# Antibody Fv mutations against an Acinetobacter Knr4/Smi1-like domain-containing protein

Target, the Knr4/Smi1-like domain-containing protein from Acinetobacter: MDVINKIKSKLQKQNVSLNTPATWQEILAFEYKYQVKLSPILRTYFLEFNGIANRDMDDNYFTFLSLADFQLFESISSYYDKDKHLYPNCFVFSDYLVWCWGYVVQLDQLGLDGVVYHVGGSSKRKIADSFTAFLQQYLIDSNELL

Starting Fv, with heavy chain (HC) and light chain (LC) each numbered sequentially: VH: QVQLQQSGADLVRPGASVKLSCTASGFTFTNYRIHWVKQRPEQGLEWIGRILPNSGVTKYAPKFQDKATLTADTSSNTAYLQLSSLTSEDTAVYYCGRDVLIESWGQGTTLTVSS VL: DIVMTQSQKLMSTSVGDRVSITCKASQIIHIMLAWYQQKPGQSPKPLIYLASNRHTGVPDRFTGSGSGTDFTLTINNVQSDDLADYFCLQDVLRYATFGAGTKLELK

Predicted complex (target, then binder):
Amino acid sequence: MDVINKIKSKLQKQNVSLNTPATWQEILAFEYKYQVKLSPILRTYFLEFNGIANRDMDDNYFTFLSLADFQLFESISSYYDKDKHLYPNCFVFSDYLVWCWGYVVQLDQLGLDGVVYHVGGSSKRKIADSFTAFLQQYLIDSNELL
Amino acid sequence: QVQLQQSGADLVRPGASVKLSCTASGFTFTNYRIHWVKQRPEQGLEWIGRILPNSGVTKYAPKFQDKATLTADTSSNTAYLQLSSLTSEDTAVYYCGRDVLIESWGQGTTLTVSS
Amino acid sequence: DIVMTQSQKLMSTSVGDRVSITCKASQIIHIMLAWYQQKPGQSPKPLIYLASNRHTGVPDRFTGSGSGTDFTLTINNVQSDDLADYFCLQDVLRYATFGAGTKLELK
Repeated sequence: MDVINKIKSKLQKQNVSLNTPATWQEILAFEYKYQVKLSPILRTYFLEFNGIANRDMDDNYFTFLSLADFQLFESISSYYDKDKHLYPNCFVFSDYLVWCWGYVVQLDQLGLDGVVYHVGGSSKRKIADSFTAFLQQYLIDSNELL
Repeated sequence: QVQLQQSGADLVRPGASVKLSCTASGFTFTNYRIHWVKQRPEQGLEWIGRILPNSGVTKYAPKFQDKATLTADTSSNTAYLQLSSLTSEDTAVYYCGRDVLIESWGQGTTLTVSS
Repeated sequence: DIVMTQSQKLMSTSVGDRVSITCKASQIIHIMLAWYQQKPGQSPKPLIYLASNRHTGVPDRFTGSGSGTDFTLTINNVQSDDLADYFCLQDVLRYATFGAGTKLELK
């Protein structure tokens, strides 16, 4: 995926360390545990990039999470307990400035390129039709991610 | 104590270039964004840009893209603002500031561009 | 570009009054807003970060509120020492931008 390689290059230029790539075995275990199928772009993200090391932030204060830290939003968000039922099968892959807000991607059993939602900010909303679209907007520092 | 010590007042001719400095102490210089801000009395505060000293990555306001160059020297804990092709509109006080939402400010450097 | 609008350029007040200074963003910035106080000949002094958090040493009579696009700095029980210029700043993603400022004066 060209977009994943561009993101890796962007982060390496910032002297940001990346996690050790996930293994195919870890991908299959995740999919079995949650009864989902990761999209091709998400598989590539974990197998080649796997987020920023040590939960560090990039120059714009985005964190990108590893497969090991890729958790169901409903299971980790006591901050938004009243709203967690609105985001079934959504997994947290990024946050901004230590949870000023976060980003979740919706998974399914078909491996579709899932919708991305903004959570934890002044409003909840869909911000991208797919994980691919989110990454493309991230590359250009788009205000659409707000 | 966090400190941002800026270079002293400067008087320069139109068309020249100038390099203003901001020396940091009391924190790990390489870990924090350094901002630069211009202030003319009638214009208020204008954000010029920022640099992350660890990587040298910069961002600039569009108005300053062709006017300003931000650099940092991690060995001296000093950030620099270079202004080129100076005109009377560059006469201002210039501030450096640290980190998210500019939480700490230097004392300012007065630049006068006069023939 | 995100434009920050402070519609009140000048506000007259009396000691002991409650004053509200407004700042509006041209697009959503969530809570990525700061407020600064500046007196003549001085650097800007940080007052509020992340829309509502007071910086260390800022009196309780200063409160920040709002999120999204509409923000307010409220000064309760105005003191003569509070007479200054007040600026908002957004700092999210591409570029930071300042509001044009609001001058608070006596009477």

All structures and binding outcomes here were predicted from computer-generated interfaces, not measured.

## LC V92I

In terms of predicted binding, LC V92I made the Fv far inferior to the starting baseline. In CDR-L3, LC V92 had rested against target Y96, W101 and L146, whereas the isoleucine variant could not be placed reliably on the target. That left no contacts to explain why one extra carbon mattered so much in this sequence.

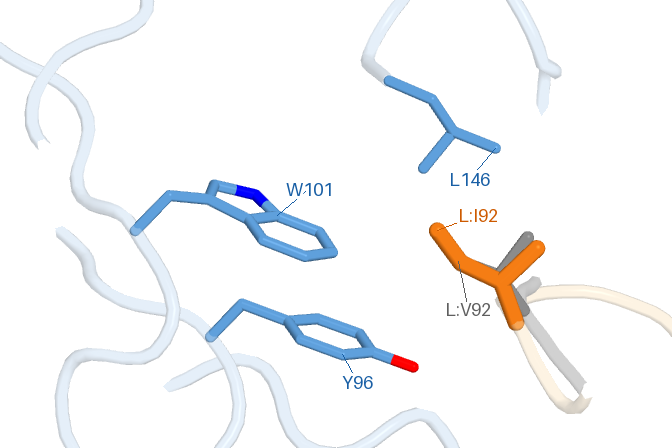
LC V92I near target Y96, W101 and L146, with the old side chain in gray, the new one in orange and target residues in blue. The close-ups each come from a single predicted structure, whose polar contacts are dashed; the discussion ignores those that don't recur across predictions.

## HC K59R

Under HC K59R, predicted affinity went up. The CDR-H2 lysine had formed a salt bridge with target D141, and arginine kept it despite lying near the like charge of target K10. Its broader guanidinium group may have paired better with the carboxylate. This variant became the baseline.

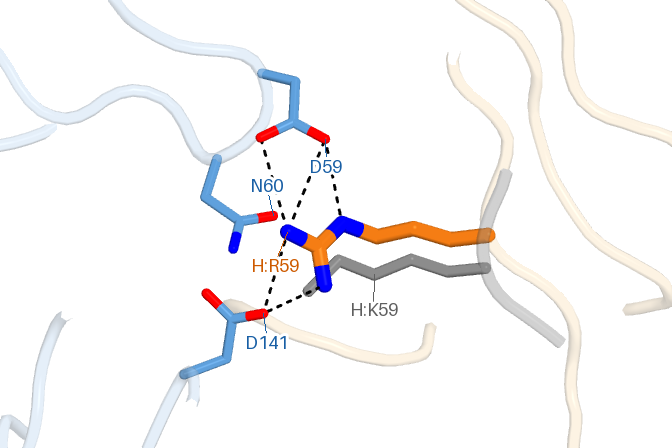
HC K59R beside target D59, N60 and D141.

## HC N54R/S55A

The HC N54R/S55A variant was predicted to bind more strongly than the baseline. In CDR-H2, HC N54 had only grazed target N15. Arginine formed a salt bridge with target D56 and hydrogen bonds to the backbone of target Q14 and M57, while its own backbone bonded to N15. HC A55 kept the serine's packing against target Q14 and added N15.

Elsewhere, HC R50 gained a salt bridge with target D59, and LC R94 lost its hydrogen bond to the target D141 backbone. The arginine's reach offered a plausible explanation, though the mutations were not separated. Both were carried forward.

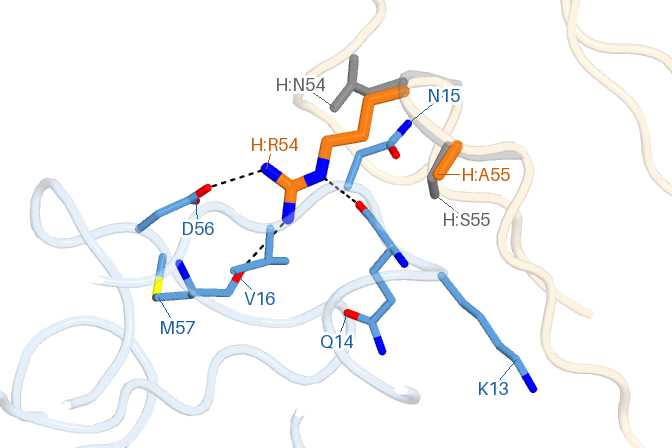
HC N54R/S55A among target Q14, N15, V16, D56 and M57.

## LC I29V

For target binding, LC I29V was predicted to be on par with the baseline. Neither side chain at this CDR-L1 position made a lasting target contact, which probably explained the tolerance. The LC L93 backbone gained a hydrogen bond to target Y96, while LC Q27 stopped packing against target N143. The mutation was not kept.

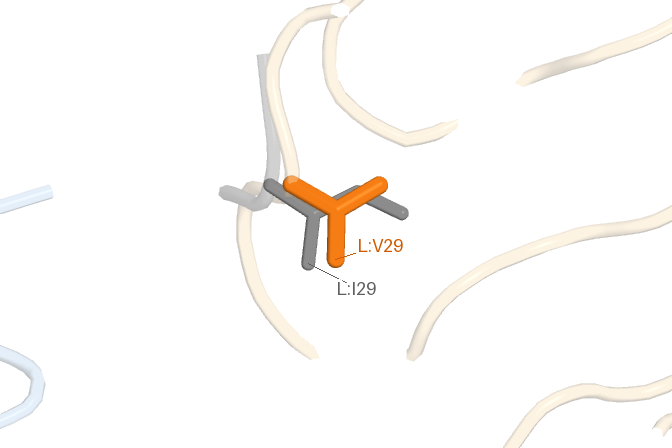
LC I29V, with no target residue near enough to be drawn.

## HC R54S/LC L50M

With HC R54S/LC L50M, computed affinity went down. Serine retained the main-chain hydrogen bond to target N15 but lost the salt bridge to D56 and the bonds to the Q14 and M57 backbone. In CDR-L2, methionine lay against target L97, whereas leucine had touched C100.

New CDR-L3 contacts with target N60, Y96 and D141 did not compensate. Losing the long cationic side chain was a likely cost, but the methionine could also have contributed. The baseline stood.

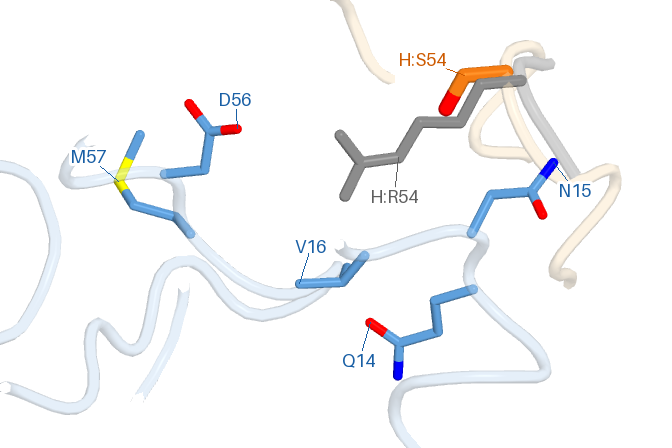
HC R54S near target Q14, N15, D56 and M57.

## LC H30V/L93N

The LC H30V/L93N variant appeared in the models to bind far less strongly than the baseline. In CDR-L1, histidine had packed against target W101, H118 and L146 and hydrogen-bonded to H118. Valine, which has no polar side-chain atoms, kept only W101 and L146.

In CDR-L3, asparagine traded leucine's nonpolar contact with target F62 and L146 for hydrogen bonds to N60, N143 and the D141 backbone. LC I28 also lost target L146. The added polar bonds apparently could not replace what was lost, and the pair was dropped.

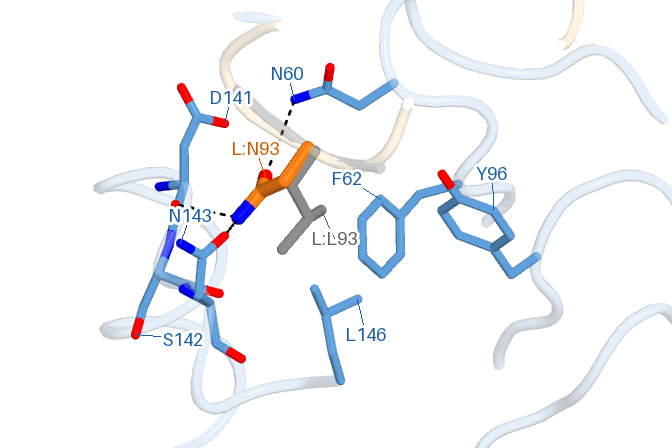
LC L93N among target N60, F62, D141, N143 and L146.

## HC A55V

As modelled, HC A55V left the Fv inferior to the baseline in binding. Valine touched target Q14 and N15 just as alanine had, but neighbouring HC R54 lost its salt bridge to target D56 and its main-chain bond to N15. The branched side chain probably disturbed the seating of CDR-H2, so alanine was retained.

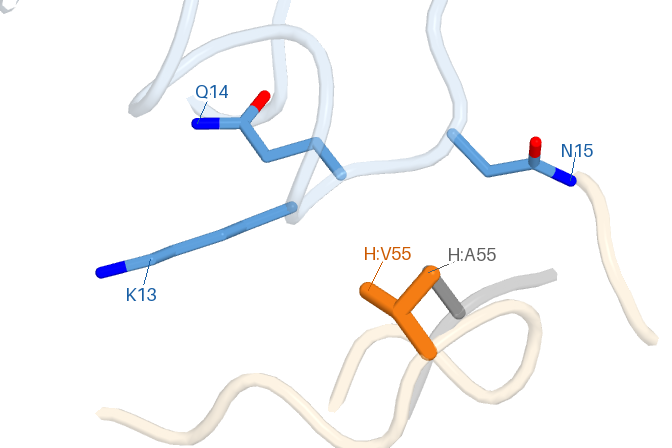
HC A55V beside target K13, Q14 and N15.

## HC A55R/LC L93F

Under HC A55R/LC L93F, predicted affinity fell sharply. HC R55 went beyond alanine's packing on target Q14 and N15, touching V16, pairing with D56 and bonding to the Q14 and M57 backbone. These were largely partners that HC R54 already served. HC R54 lost its bond to target N15, and HC R33 lost one to the target D59 backbone.

LC F93 kept leucine's contacts with target F62 and L146, spread onto N60, D141 and N143, and made a main-chain bond to Y96. Broader contact did not help, perhaps because the bulkier residues displaced their neighbours. Neither mutation was kept.

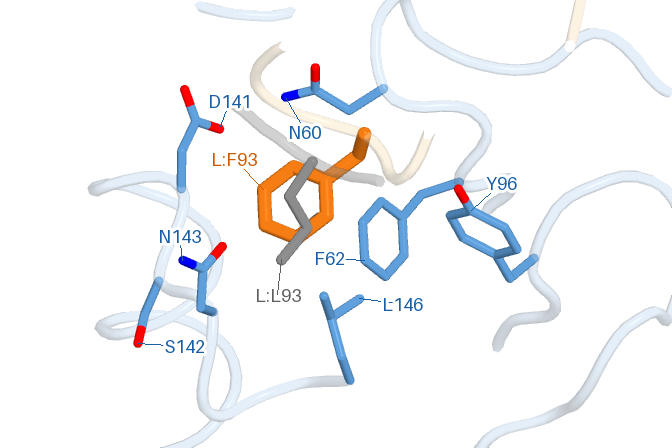
LC L93F among target N60, F62, Y96, D141, N143 and L146.

## HC D99G/LC L93Y

The HC D99G/LC L93Y variant was expected to bind much more weakly than the baseline. Glycine removed the CDR-H3 aspartate's hydrogen bond to target Y61 and may have loosened the loop. LC Y93 covered much the same surface as phenylalanine had, and also touched target S142 and bonded to its backbone.

Meanwhile, HC R50 lost its salt bridge to target D59, and LC Q27 lost its hydrogen bond to target N143. An aromatic residue at LC 93 had again accompanied a large decline, though again with a second mutation. The baseline was unchanged.

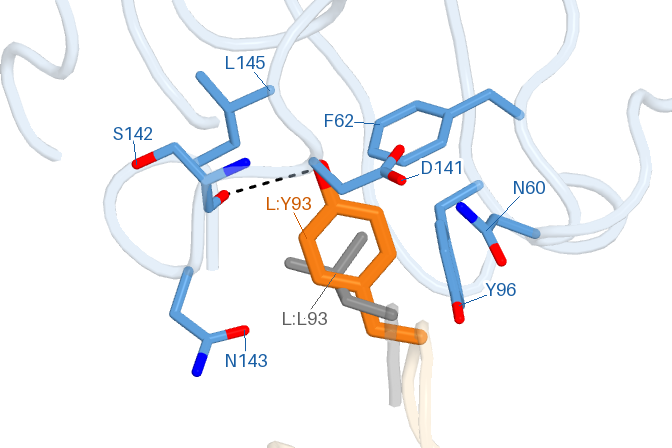
LC L93Y among target N60, F62, Y96, D141, S142 and N143.

## HC P53F/LC V92I

In predicted binding, HC P53F/LC V92I made the Fv superior to the baseline. Neither proline nor phenylalanine at HC 53 in CDR-H2 contacted the target steadily. LC I92 kept valine's packing against target W101 and L146 and now met Y96 through a main-chain hydrogen bond.

HC L52 gained contact with target Q14, HC R54 packed against target N15, and LC D91 bonded to target Y61. LC Q27 and LC L93 gave up packing against target N143 and F62, respectively.

Since LC V92I alone had fared badly in the starting Fv, its effect seemed to depend on context. HC F53 may have reshaped its loop, but the earlier CDR-H2 mutations were also present. This variant became the baseline.

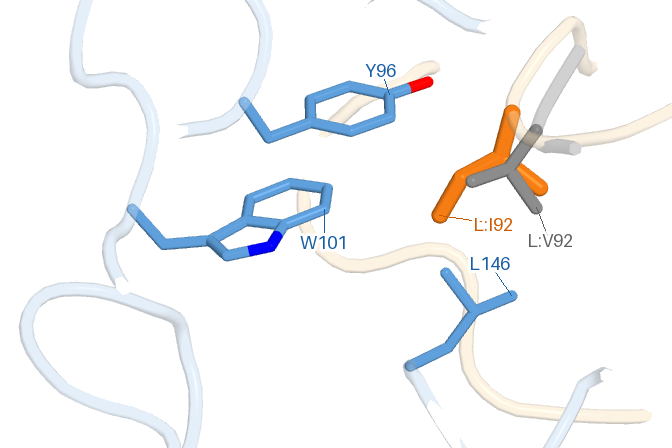
LC V92I against target Y96, W101 and L146.

## HC R54M/LC R94F

With HC R54M/LC R94F, modelled affinity dropped steeply. No dependable binding pose emerged. HC R54 had engaged target Q14, N15, V16 and D56, while LC R94 in CDR-L3 had bonded to target N60, N143 and the D141 backbone. Nonpolar side chains could supply neither the charge nor the hydrogen-bond donors that seemed to suit these sites. The pair was discarded.

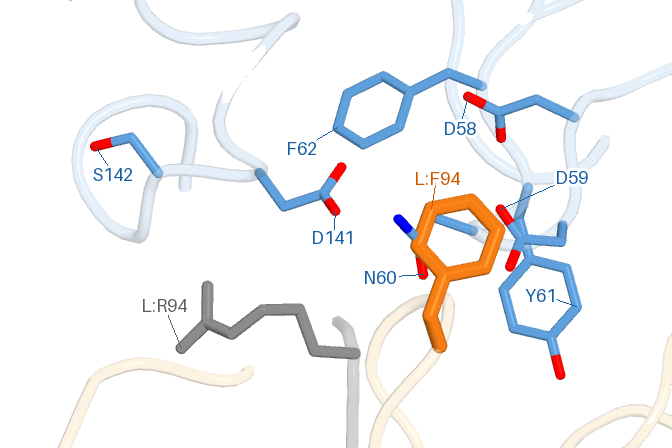
LC R94F, laid onto the earlier design's pose, near target D59, N60, Y61 and D141.

## HC R59E/LC I92Y

The HC R59E/LC I92Y variant was predicted to bind far less strongly than the baseline. Its position on the target was uncertain. In the baseline, HC R59 formed salt bridges with target D59 and D141, which glutamate would be expected to repel. Tyrosine may also have been too large for the space LC I92 filled against target W101 and L146. Either could have been responsible, and neither was kept.

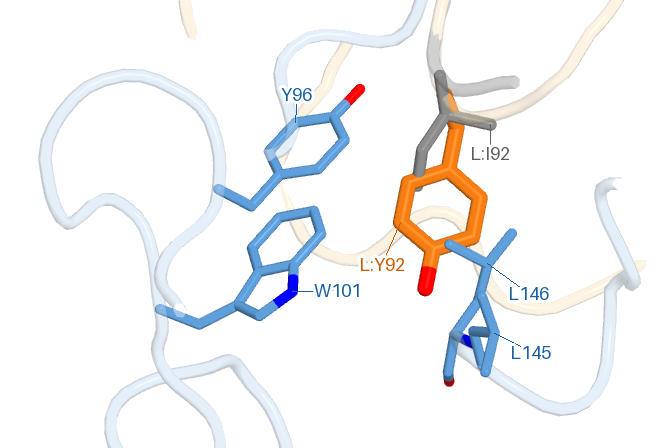
LC I92Y, laid onto the earlier design's pose, near target Y96, W101 and L146.

## HC V57S

On its own, HC V57S made the Fv far inferior to the baseline in computed binding. The CDR-H2 valine had packed against target Q14, and the serine variant yielded no trustworthy pose. That modest contact hardly explained so large a loss, so the valine's nonpolar bulk may also have supported the loop. Valine stayed.

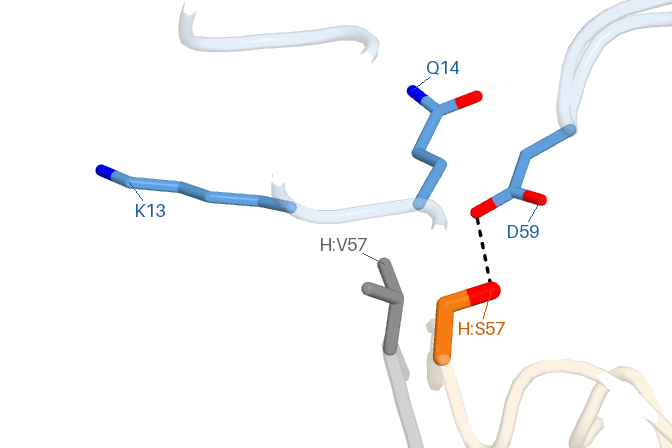
HC V57S near target K13, Q14 and D59.

## HC R59S/LC D91T

Under HC R59S/LC D91T, expected affinity fell a long way. The models did not settle on a convincing complex. Serine could not replace the salt bridges from HC R59 to target D59 and D141, and threonine removed the CDR-L3 carboxylate at a position that had bonded to target Y61. The result fitted a need for positive charge at HC 59 without isolating it. The baseline remained.

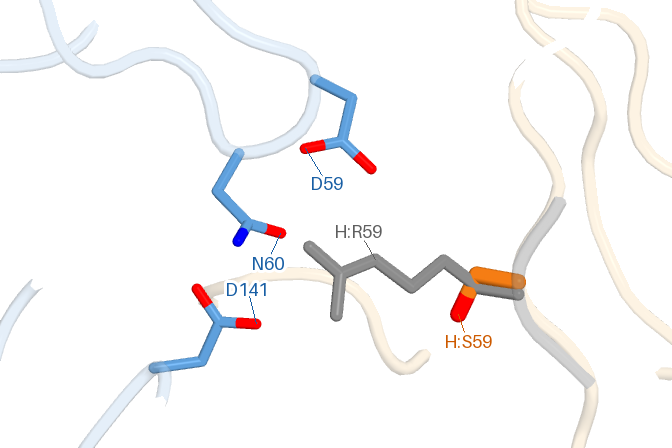
HC R59S, laid onto the earlier design's pose, near target D59, N60 and D141.

## HC D99F/LC I31T

The HC D99F/LC I31T variant seemed, by prediction, to bind much more weakly than the baseline. HC D99 by now only brushed target Y61, as did phenylalanine. In CDR-L1, isoleucine's marginal contact with target C100 became an equally faint one between threonine and target W101.

LC L93 exchanged target D141 for F62, and LC R94 lost its main-chain bond to target N60. These small shifts did not account for the decline, which may have reflected altered loop structure. The pair was not adopted.

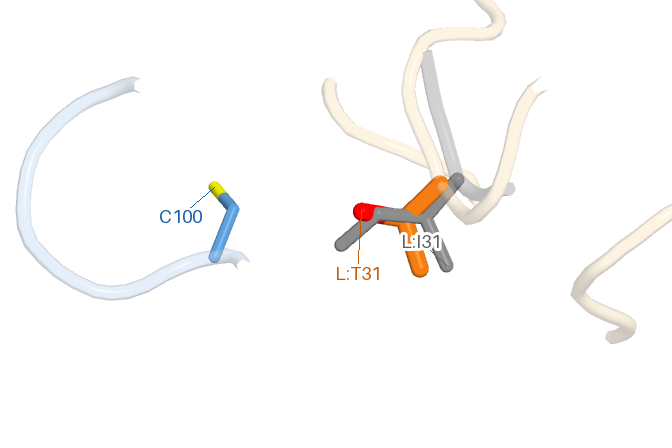
LC I31T beside target C100.

## HC L52V/R54Y

For predicted binding, HC L52V/R54Y left the Fv far inferior to the baseline. HC V52 lost leucine's packing against target Q14 and only skimmed target D59. HC Y54 hardly reached target N15, giving up the arginine's hydrogen bonds and its salt bridge to D56.

HC A55 also lost target Q14 and N15, and LC L93 lost target D141. New contacts from HC V57 to target D59 and LC L93 to target F62 did not offset this apparent retreat of CDR-H2. Both mutations were dropped.

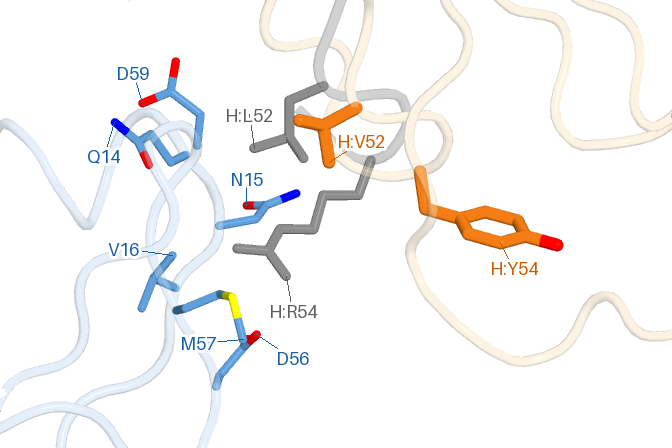
HC L52V/R54Y near target Q14, N15, V16, D56 and D59.

## The final design and what the predictions favored

The best design carried HC P53F/N54R/S55A/K59R and LC V92I. It was predicted to bind far better than the starting Fv, with a confidently modelled interface.

Final sequence: VH: QVQLQQSGADLVRPGASVKLSCTASGFTFTNYRIHWVKQRPEQGLEWIGRILFRAGVTRYAPKFQDKATLTADTSSNTAYLQLSSLTSEDTAVYYCGRDVLIESWGQGTTLTVSS VL: DIVMTQSQKLMSTSVGDRVSITCKASQIIHIMLAWYQQKPGQSPKPLIYLASNRHTGVPDRFTGSGSGTDFTLTINNVQSDDLADYFCLQDILRYATFGAGTKLELK

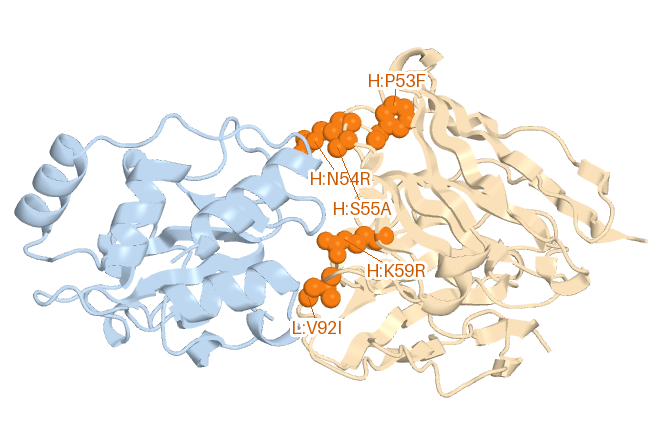
The final complex, with the target in pale blue, the binder in pale orange and side chains that differ from the start as orange spheres.

The predictions favored long cationic side chains facing the target's acidic loops: HC R54 at D56, HC R50 at D59, and HC R59 at D59 and D141. HC R33 and LC R94 added hydrogen bonds to the target backbone. Around target Q14 and N15, they favored a small alanine at HC 55, flanked by nonpolar HC L52 and HC V57.

The target's aromatic and aliphatic surface, formed by Y61, Y96, L97, W101 and L146, was met by medium-sized nonpolar residues: HC V100 and LC I28, M32, I92 and L93. LC H30 supplied hydrogen bonds to target H118 and S122, and LC D91 bonded to target Y61. Isoleucine at LC 92 was favored only alongside the HC mutations.

The predictions argued against enlarging HC 55 or putting serine at HC 57. They also disfavored variants that removed the arginines at HC 54, HC 59 or LC 94, replaced HC D99 or LC H30, placed aromatics at LC 92 or 93, or made LC 93 polar, although that evidence came from paired mutations. Added contacts generally did not improve predicted binding when they came at the expense of the established ones.